The surface that the binder covered was mostly hydrophobic: a helix face rich in phenylalanine, the nonpolar side of the neighbouring strands, and a rim of polar and charged groups. It belonged to a winged helix-turn-helix domain-containing protein from Chitinophagaceae. Nothing was tested at the bench, so all structures and binding effects here were computed.

The target sequence was: MRNIYEQIQELEGIPGLSKHEQFVQGIINSINAKTLGRGDLLPSVNQLIYKLGFARETIAKGYKELVERGIVQSQNRKGFYVSSDDTGQQLKVALLLYAFDTFQETFYKTFRARLGDNIHIDVFFHHNNIEIFEAIIASTKGRYGMYV

The starting binder, a 70-residue minibinder, was: MSFKEILKEQKKEAKEIKKLLGEDAYDPEIRKKVKKIFVDFLDEKEDDMTDFEFLIVSVRFMRFINDNAN

Backbone model:
């Protein structure tokens, strides 16, 4: 069974995933996997800095996002805890690919055979253009739990 | 087999995929071989992975193929 730190760390190296997004998605994944539940106390900012090596501002940004999305609540001077285990939070994945290719049909068939109802994937094409990347991220902010 | 070990094996298959696509990414026989690597790896490891692990492995293959086919 993977703990919360392991679930955050396993997302390292995914292109287009900032460290704060890695943190946010790791928390969401832990809730979806039932290793965190409503009312559970989350690690402090200091514990996360120590365990993950992320900058304080990265973690603070991640917790701010989780609070804005209603997934986490801050408790005055006590820390953060899970406020929702909303099972309607199907994992929504934005898959960022270079360009269209018919291999996507093979991928989608294989993916749907195992994961069809549990995960929603939308595909975006960036052509290695940073302006297109930025437009995709800006236009989709808050709509996806994971960018790949 | 652990997920860390599965990712190490995936890296080996990704190198083979990159080599194949580098020969001729549009050759139907090369694309057939790449599809076989992808499907066979997932079929072989399926029972050793959670749904999230399966997602990670499959999207990593898709990205490897996409990056090297275009």
């Amino acid at each position: 069974m993977r703990n919360i730190y392991e679930q955050i760390q396993e997302l390292e190296g995914i292109p287009g995933l900032s460290k704060h997004e890695q943190f946010v998605q790791g928390i969401i994944n832990s809730i979806n996997a039932k290793t965190l539940g409503r009312g559970d106390l989350l690690p402090s900012v200091n514990q996360l800095i120590y365990k993950l090596g992320f900058a304080r501002e990265t973690i603070a940004k991640g917790y701010k996002e989780l609070v804005e999305r209603g997934i986490v609540q801050s408790q005055n001077r006590k820390g953060f805890y899970v406020s929702s285990d909303d099972t309607g939070q199907q994992l929504k994945v934005a898959l960022l690919l270079y360009a269209f290719d018919t291999f996507q049909e093979t991928f989608y068939k294989t993916f749907r055979a195992r994961l069809g109802d549990n995960i929603h994937i939308d595909v975006f094409f960036h052509h290695n253009n940073i302006e297109i990347f930025e437009a995709i991220i800006a236009s989709t902010k808050g709509r996806y739990g994971m960018y790949v | 087999m652990s997920f860390k070990e599965i990712l190490k094996e995936q890296k080996k298959e990704a190198k083979e995929i990159k080599k194949l696509l580098g020969e001729d990414a549009y050759d139907p026989e090369i694309r057939k071989k790449v599809k076989k690597i992808f499907v066979d790896f997932l079929d072989e490891k399926e029972d050793d992975m959670t749904d999230f692990e399966f997602l990670i492995v499959s999207v990593r293959f898709m990205r490897f193929i996409n990056d090297n086919a275009n």

This design, the first lead, laid its second and third helices against the target, with the third making most of the contacts.

The first variant put glutamine in place of the binder's Phe52, methionine in place of Asn66 and valine in place of Asn70. Predicted binding was far weaker. Phe52 had rested against the target's Leu11, Asn29, Leu91 and Met146, while Asn66 had hydrogen-bonded to the backbone of target Tyr98 and Ala99, the residues Asn70 touched. The variant could not be placed reliably, but losing both a hydrophobic anchor and hydrogen bonds was a plausible cause.

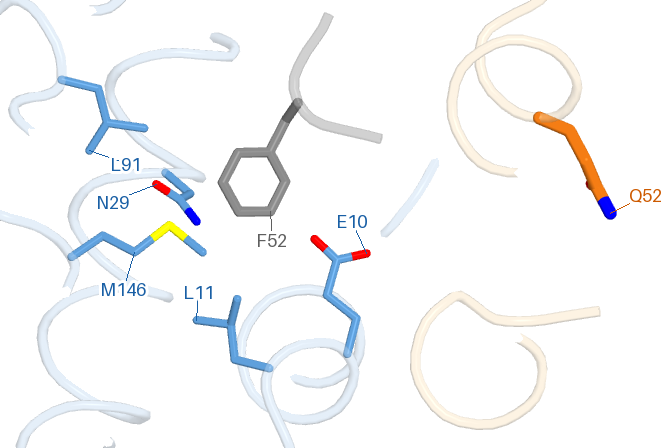
Glutamine in place of Phe52, overlaid on the earlier pose near Leu11, Leu91 and Met146, with the old side chain gray, the new one orange and target residues blue. Throughout, dashed lines are the polar contacts of just the one model drawn; the text counts only contacts that most of the models share.

Tryptophan in place of Phe54 scored far below the current lead. The phenyl ring had lain against the target's Arg114 and Leu115. Perhaps the larger indole did not fit there, although no dependable pose emerged to show it.

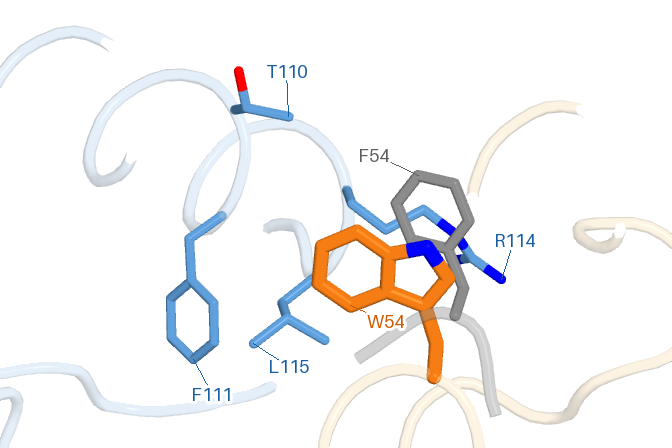
Tryptophan in place of Phe54, with target Phe111, Arg114 and Leu115.

Glutamate in place of Asp51 was predicted to weaken binding. The aspartate had formed a salt bridge with target Arg114, touched Leu115 and hydrogen-bonded to Asn118. The new arrangement was uncertain, but since the charge was unchanged, the extra methylene may have carried the carboxylate past its partners.

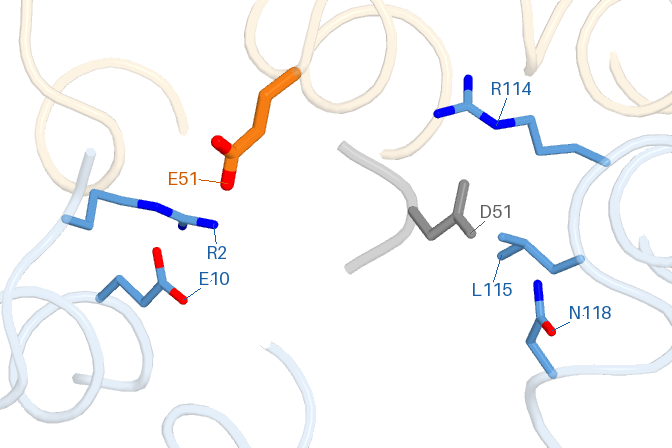
Glutamate in place of Asp51, overlaid on the earlier pose beside target Arg114 and Asn118.

Alanine in place of Met62, with arginine in place of Ile65, underperformed in silico. Met62 had reached the target's Leu97, Phe103, Gln104 and Phe107, and Ile65 had leaned on Phe103. With no trustworthy pose, I could only infer that stripping away packing or adding charge to this oily patch was costly.

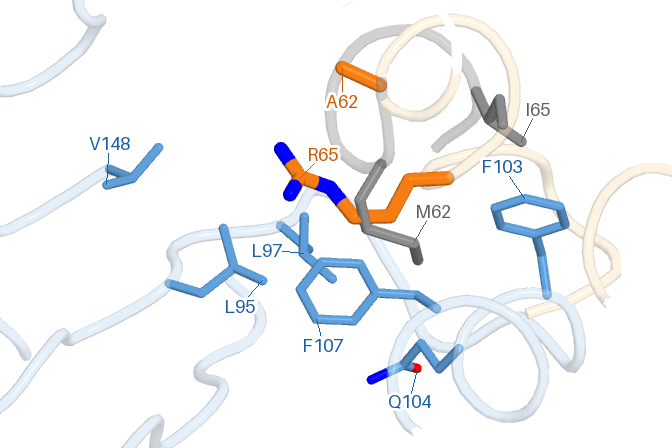
Alanine in place of Met62 and arginine in place of Ile65, overlaid on the earlier pose near target Leu97, Phe103 and Phe107.

Next came lysine in place of Glu46, threonine in place of Asp51 and tryptophan in place of Phe52. Predicted binding was much weaker, and the binder's position was unresolved. Both acids had contacted target Arg114, Glu46 through a backbone hydrogen bond. The lost Asp51 salt bridge and the extra bulk at 52 were both suspects.

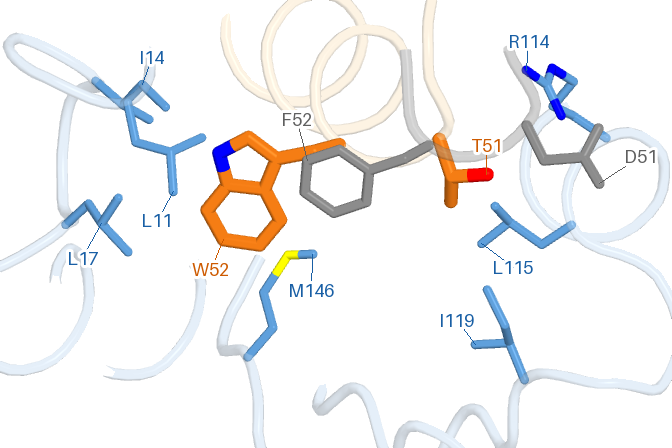
Tryptophan in place of Phe52 and threonine in place of Asp51, with target Leu11, Arg114 and Met146.

With phenylalanine in place of Leu55, the design underperformed badly in silico. Leucine had nestled against the target's Phe111 and Ile119. No convincing complex was found, but both side chains are hydrophobic, so size or shape was the likelier problem.

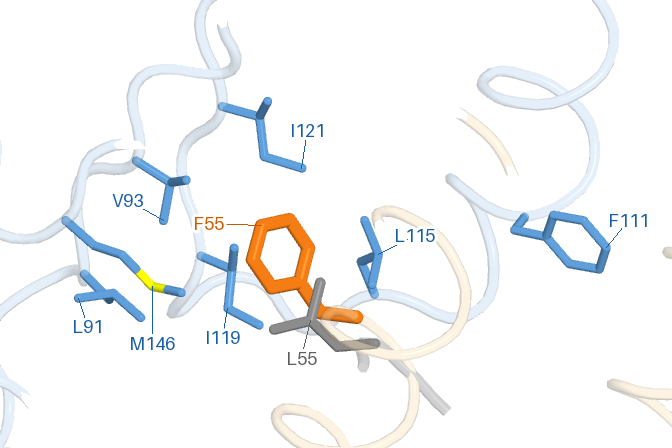
Phenylalanine in place of Leu55, with target Phe111, Leu115 and Ile119.

Another variant combined arginine in place of Lys35, tryptophan in place of Phe52 and serine in place of Ile65. It scored far below the current lead and had no settled pose. Lys35 and Ile65 had both touched target Phe103, which serine would cover poorly. Tryptophan at 52 had now appeared in two heavy losses, though never alone.

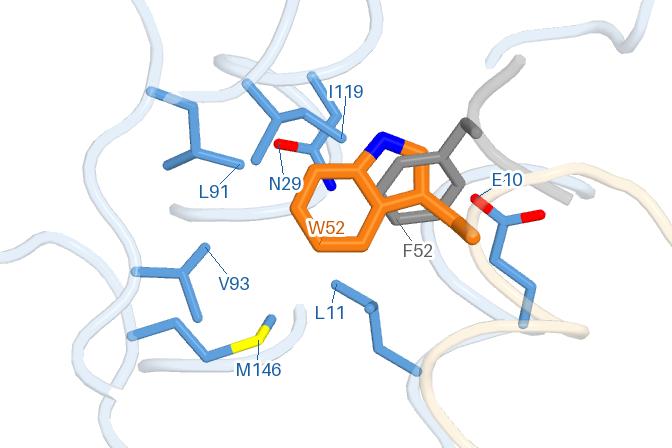
Tryptophan in place of Phe52, with target Leu11, Leu91 and Met146.

Tyrosine in place of both Met62 and Arg63 was predicted to weaken binding greatly. These flexible chains had fitted against the target's Leu97 and Phe107, and against Val148, respectively. Two rigid rings may have crowded the interface, though the modelled placement was too doubtful to tell.

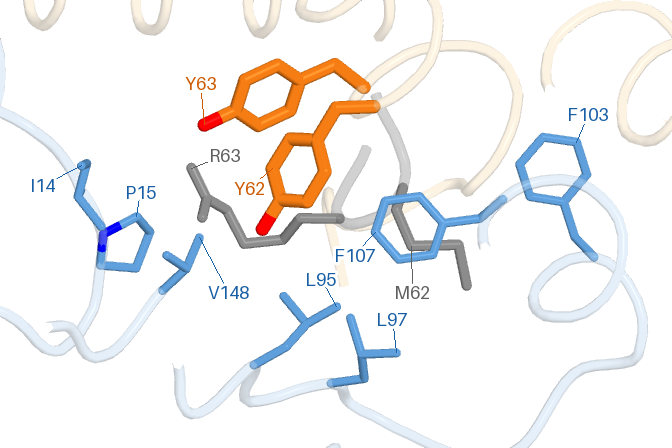
Tyrosine in place of Met62 and Arg63, overlaid on the earlier pose near target Leu97, Phe107 and Val148.

Asparagine in place of Phe54, tyrosine in place of Arg63 and phenylalanine in place of Asn70 made predicted binding far weaker. The ring that had covered target Arg114 and Leu115 was gone, and new rings stood at positions that had faced Val148 and Tyr98. Without a reliable structure, their effects could not be separated.

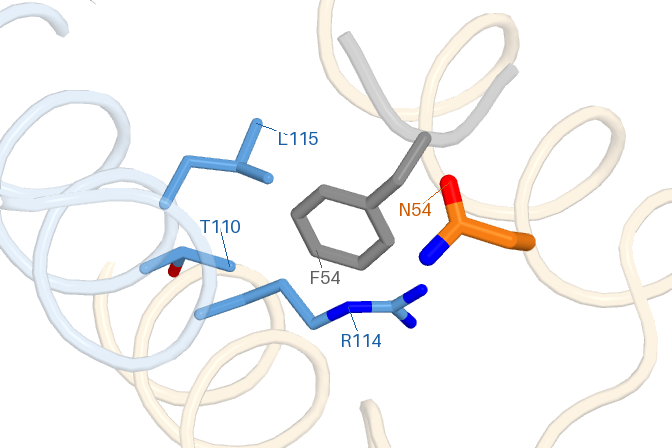
Asparagine in place of Phe54, overlaid on the earlier pose beside target Arg114 and Leu115.

Methionine in place of Lys35 scored below the current lead and left the pose uncertain. Lysine had packed against target Phe103, as methionine might also have done, so that contact did not explain the result. The charged tip may have mattered.

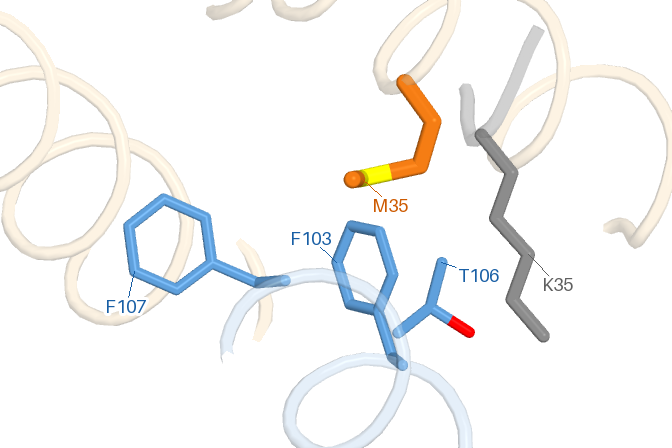
Methionine in place of Lys35, with target Phe103, Thr106 and Phe107.

Arginine in place of Glu46 was predicted to strengthen binding, and this variant became the current lead. Glutamate had lain against target Arg114, with a backbone hydrogen bond; arginine bonded to the backbone of Arg114 itself. An arginine beside another might seem unpromising, but backbone carbonyls near the end of a helix make good partners for a guanidinium group. Elsewhere, the binder's Val34 gained contact with target Phe107, and Leu42 and Val59 with Phe111, suggesting a snugger fit.

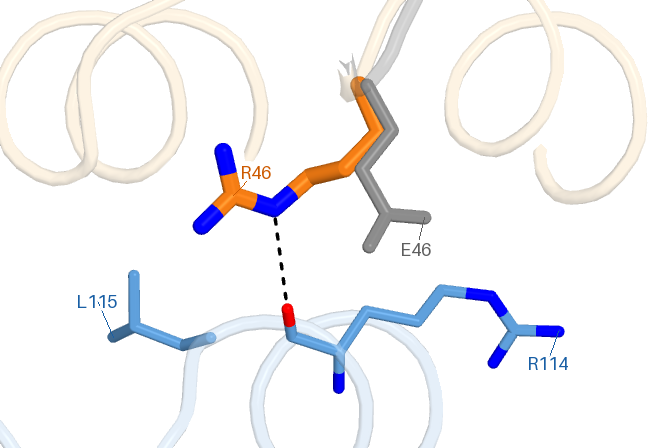
Arginine in place of Glu46, with the old binder overlaid on the new pose beside target Arg114 and Leu115.

Onto that design went isoleucine in place of Val39, histidine in place of Arg63 and glutamate in place of Asn66. The trio outperformed the current lead in silico and was carried forward. Ile39, like valine, only grazed target Thr110 and Arg114. His63 kept arginine's hydrogen bond to the backbone of target Leu96 but lost the one to Val148. Asn66 had by then been resting on target Gln104, whereas Glu66 packed against Leu97 and Tyr98 and bonded to the Tyr98 backbone. That grip may have offset losses elsewhere, including the bond from Asp51 to target Asn118, but no substitution was tested alone.

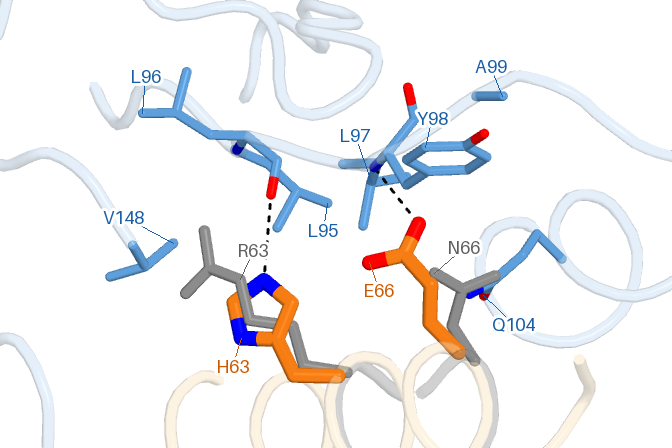
Histidine in place of Arg63 and glutamate in place of Asn66, with the old binder overlaid on the new pose near target Leu96, Leu97 and Tyr98.

Lysine in place of Arg31, alanine in place of Val34 and tyrosine in place of Phe54 gave weaker predicted binding. Lys31 still touched target Phe103, and Tyr54 kept the contacts with Phe111, Arg114 and Leu115. Alanine, however, lost valine's hold on target Phe103 and Phe107. Some neighbours gained packing, so that gap was only a possible explanation.

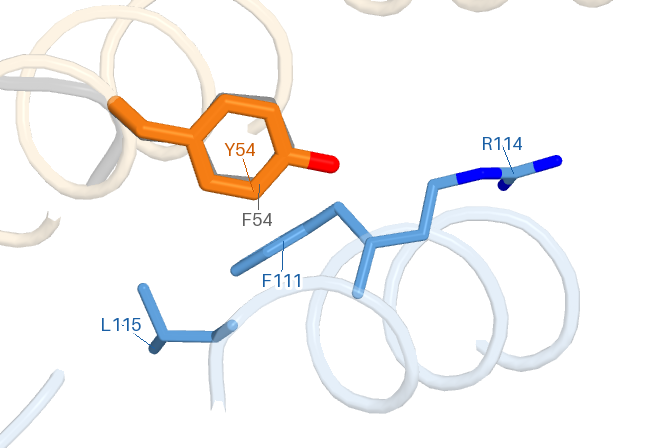
Tyrosine in place of Phe54, with target Phe111, Arg114 and Leu115.

A variant with tryptophan in place of Lys35, leucine in place of Ile65 and tyrosine in place of Glu66 underperformed in silico. Tyr66 spread further, onto target Ala99 and Gln104, and moved its backbone hydrogen bond from Tyr98 to Ala99. But Trp35 and Leu65 both let go of target Phe103, and the binder's Leu55 lost Phe111. Wider contact at the edge apparently did not compensate.

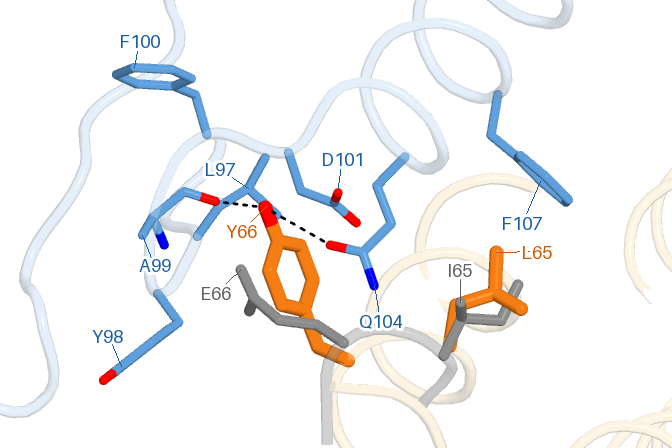
Tyrosine in place of Glu66 and leucine in place of Ile65, with target Tyr98, Ala99 and Phe107.

Glycine in place of both Val34 and Phe54, with glutamate in place of Leu55, scored far below the current lead. No credible pose remained. The glycines removed side chains that had covered the target's Phe103, Phe107 and Phe111, and the glutamate probably faced burial of its charge where leucine had met Val93, Phe111 and Ile119.

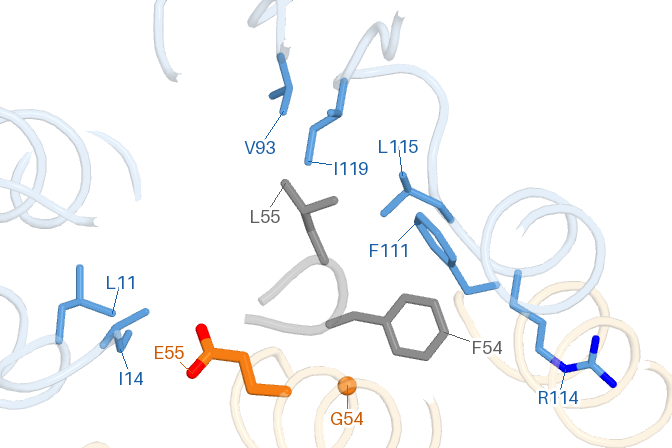
Glutamate in place of Leu55 and glycine in place of Phe54, overlaid on the earlier pose near target Phe111, Leu115 and Ile119.

With glycine in place of Ser58 and leucine in place of Met62, predicted binding was stronger, and the pair joined the current lead. Serine had pressed on target Phe111, which glycine merely brushed. Leucine gave up methionine's contact with target Leu97 but held Phe107, Tyr108 and Phe111. The binder's Arg31 regained a salt bridge with target Asp101, and Ile39 settled onto Phe107 and Thr110, while a few other contacts lapsed. Trimming one side chain and branching the other may have seated the helix better on the aromatic rings.

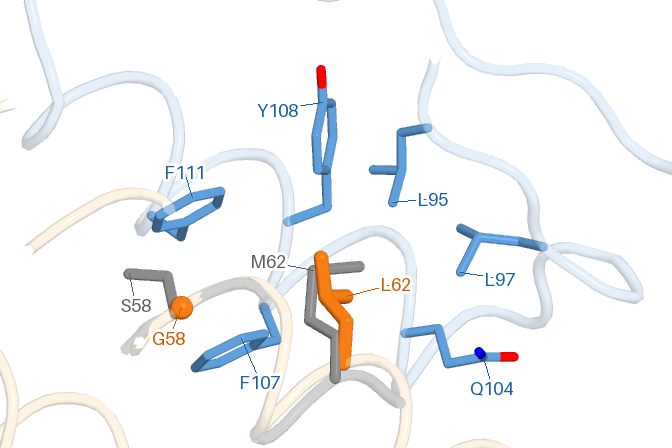
Leucine in place of Met62 and glycine in place of Ser58, with target Phe107, Tyr108 and Phe111.

Arginine in place of Lys35, now on its own, left predicted binding essentially unchanged, and lysine stayed. Arginine kept the packing on target Thr106 and Phe107 but lost the hydrogen bond to Thr106. A long, positive side chain therefore seemed to matter more than that bond.

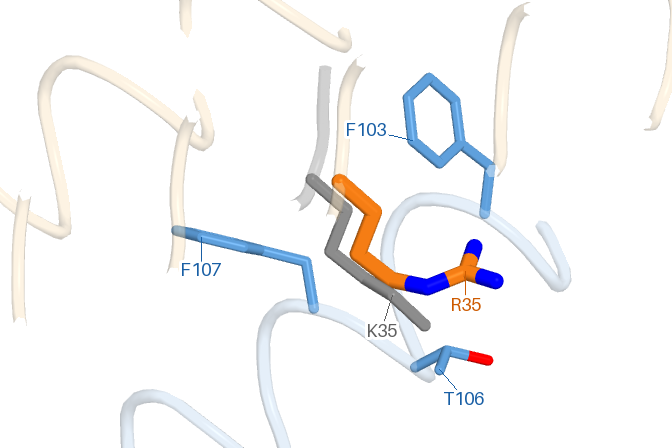
Arginine in place of Lys35, with target Thr106 and Phe107.

Phenylalanine in place of Leu55, tried again on this newer lead, was predicted to weaken binding. The ring retained leucine's contacts with target Leu115, Ile119 and Ile121 and added Val93 and Val148. Touching more residues evidently did not mean fitting better, and both results suggested a site better shaped for leucine.

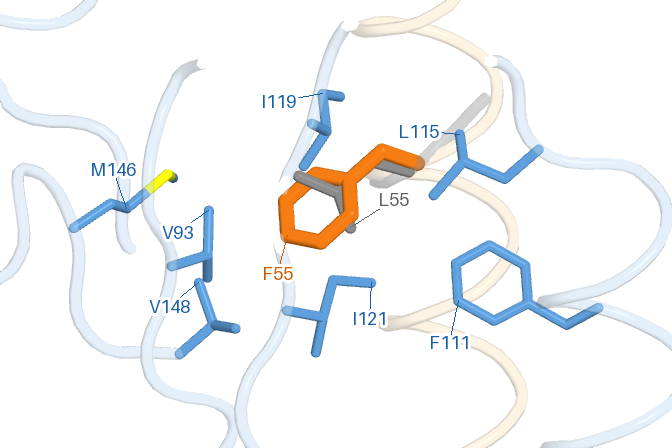
Phenylalanine in place of Leu55, with target Val93, Ile119, Ile121 and Val148.

The best design overall thus carried Ile39, Arg46, Gly58, Leu62, His63 and Glu66. It scored far above the starting binder, with a confidently predicted interface.

Its sequence was: MSFKEILKEQKKEAKEIKKLLGEDAYDPEIRKKVKKIFIDFLDEKRDDMTDFEFLIVGVRFLHFIEDNAN

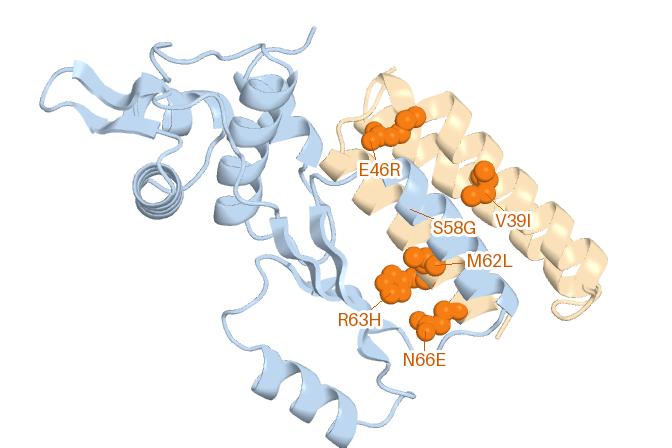
The whole final complex, with the target pale blue, the binder pale orange and side chains that differ from the start as orange spheres.

What the predictions favored against this target was a closely fitted hydrophobic core. On the binder, that meant phenylalanine at 52 against target Leu11 and Met146, phenylalanine at 54 against Phe111 and Leu115, and leucine at 55 against Ile119 and Ile121. Leucine at 62, paired with glycine at 58, suited the target's Phe107, Tyr108 and Phe111, while Val34 and Ile65 covered Phe103.

Around the rim, the predictions favored polar partners: Arg31 for target Asp101, lysine or arginine at 35 beside Thr106, arginine at 46 for the Arg114 backbone, the short Asp51 for Asn118, and Glu66 for the Tyr98 backbone. The things to avoid were larger rings at 54 and 55 and, on the less direct evidence of combined substitutions, tryptophan at 52, polar or charged groups in the core, and changes that uncovered the target's Phe103.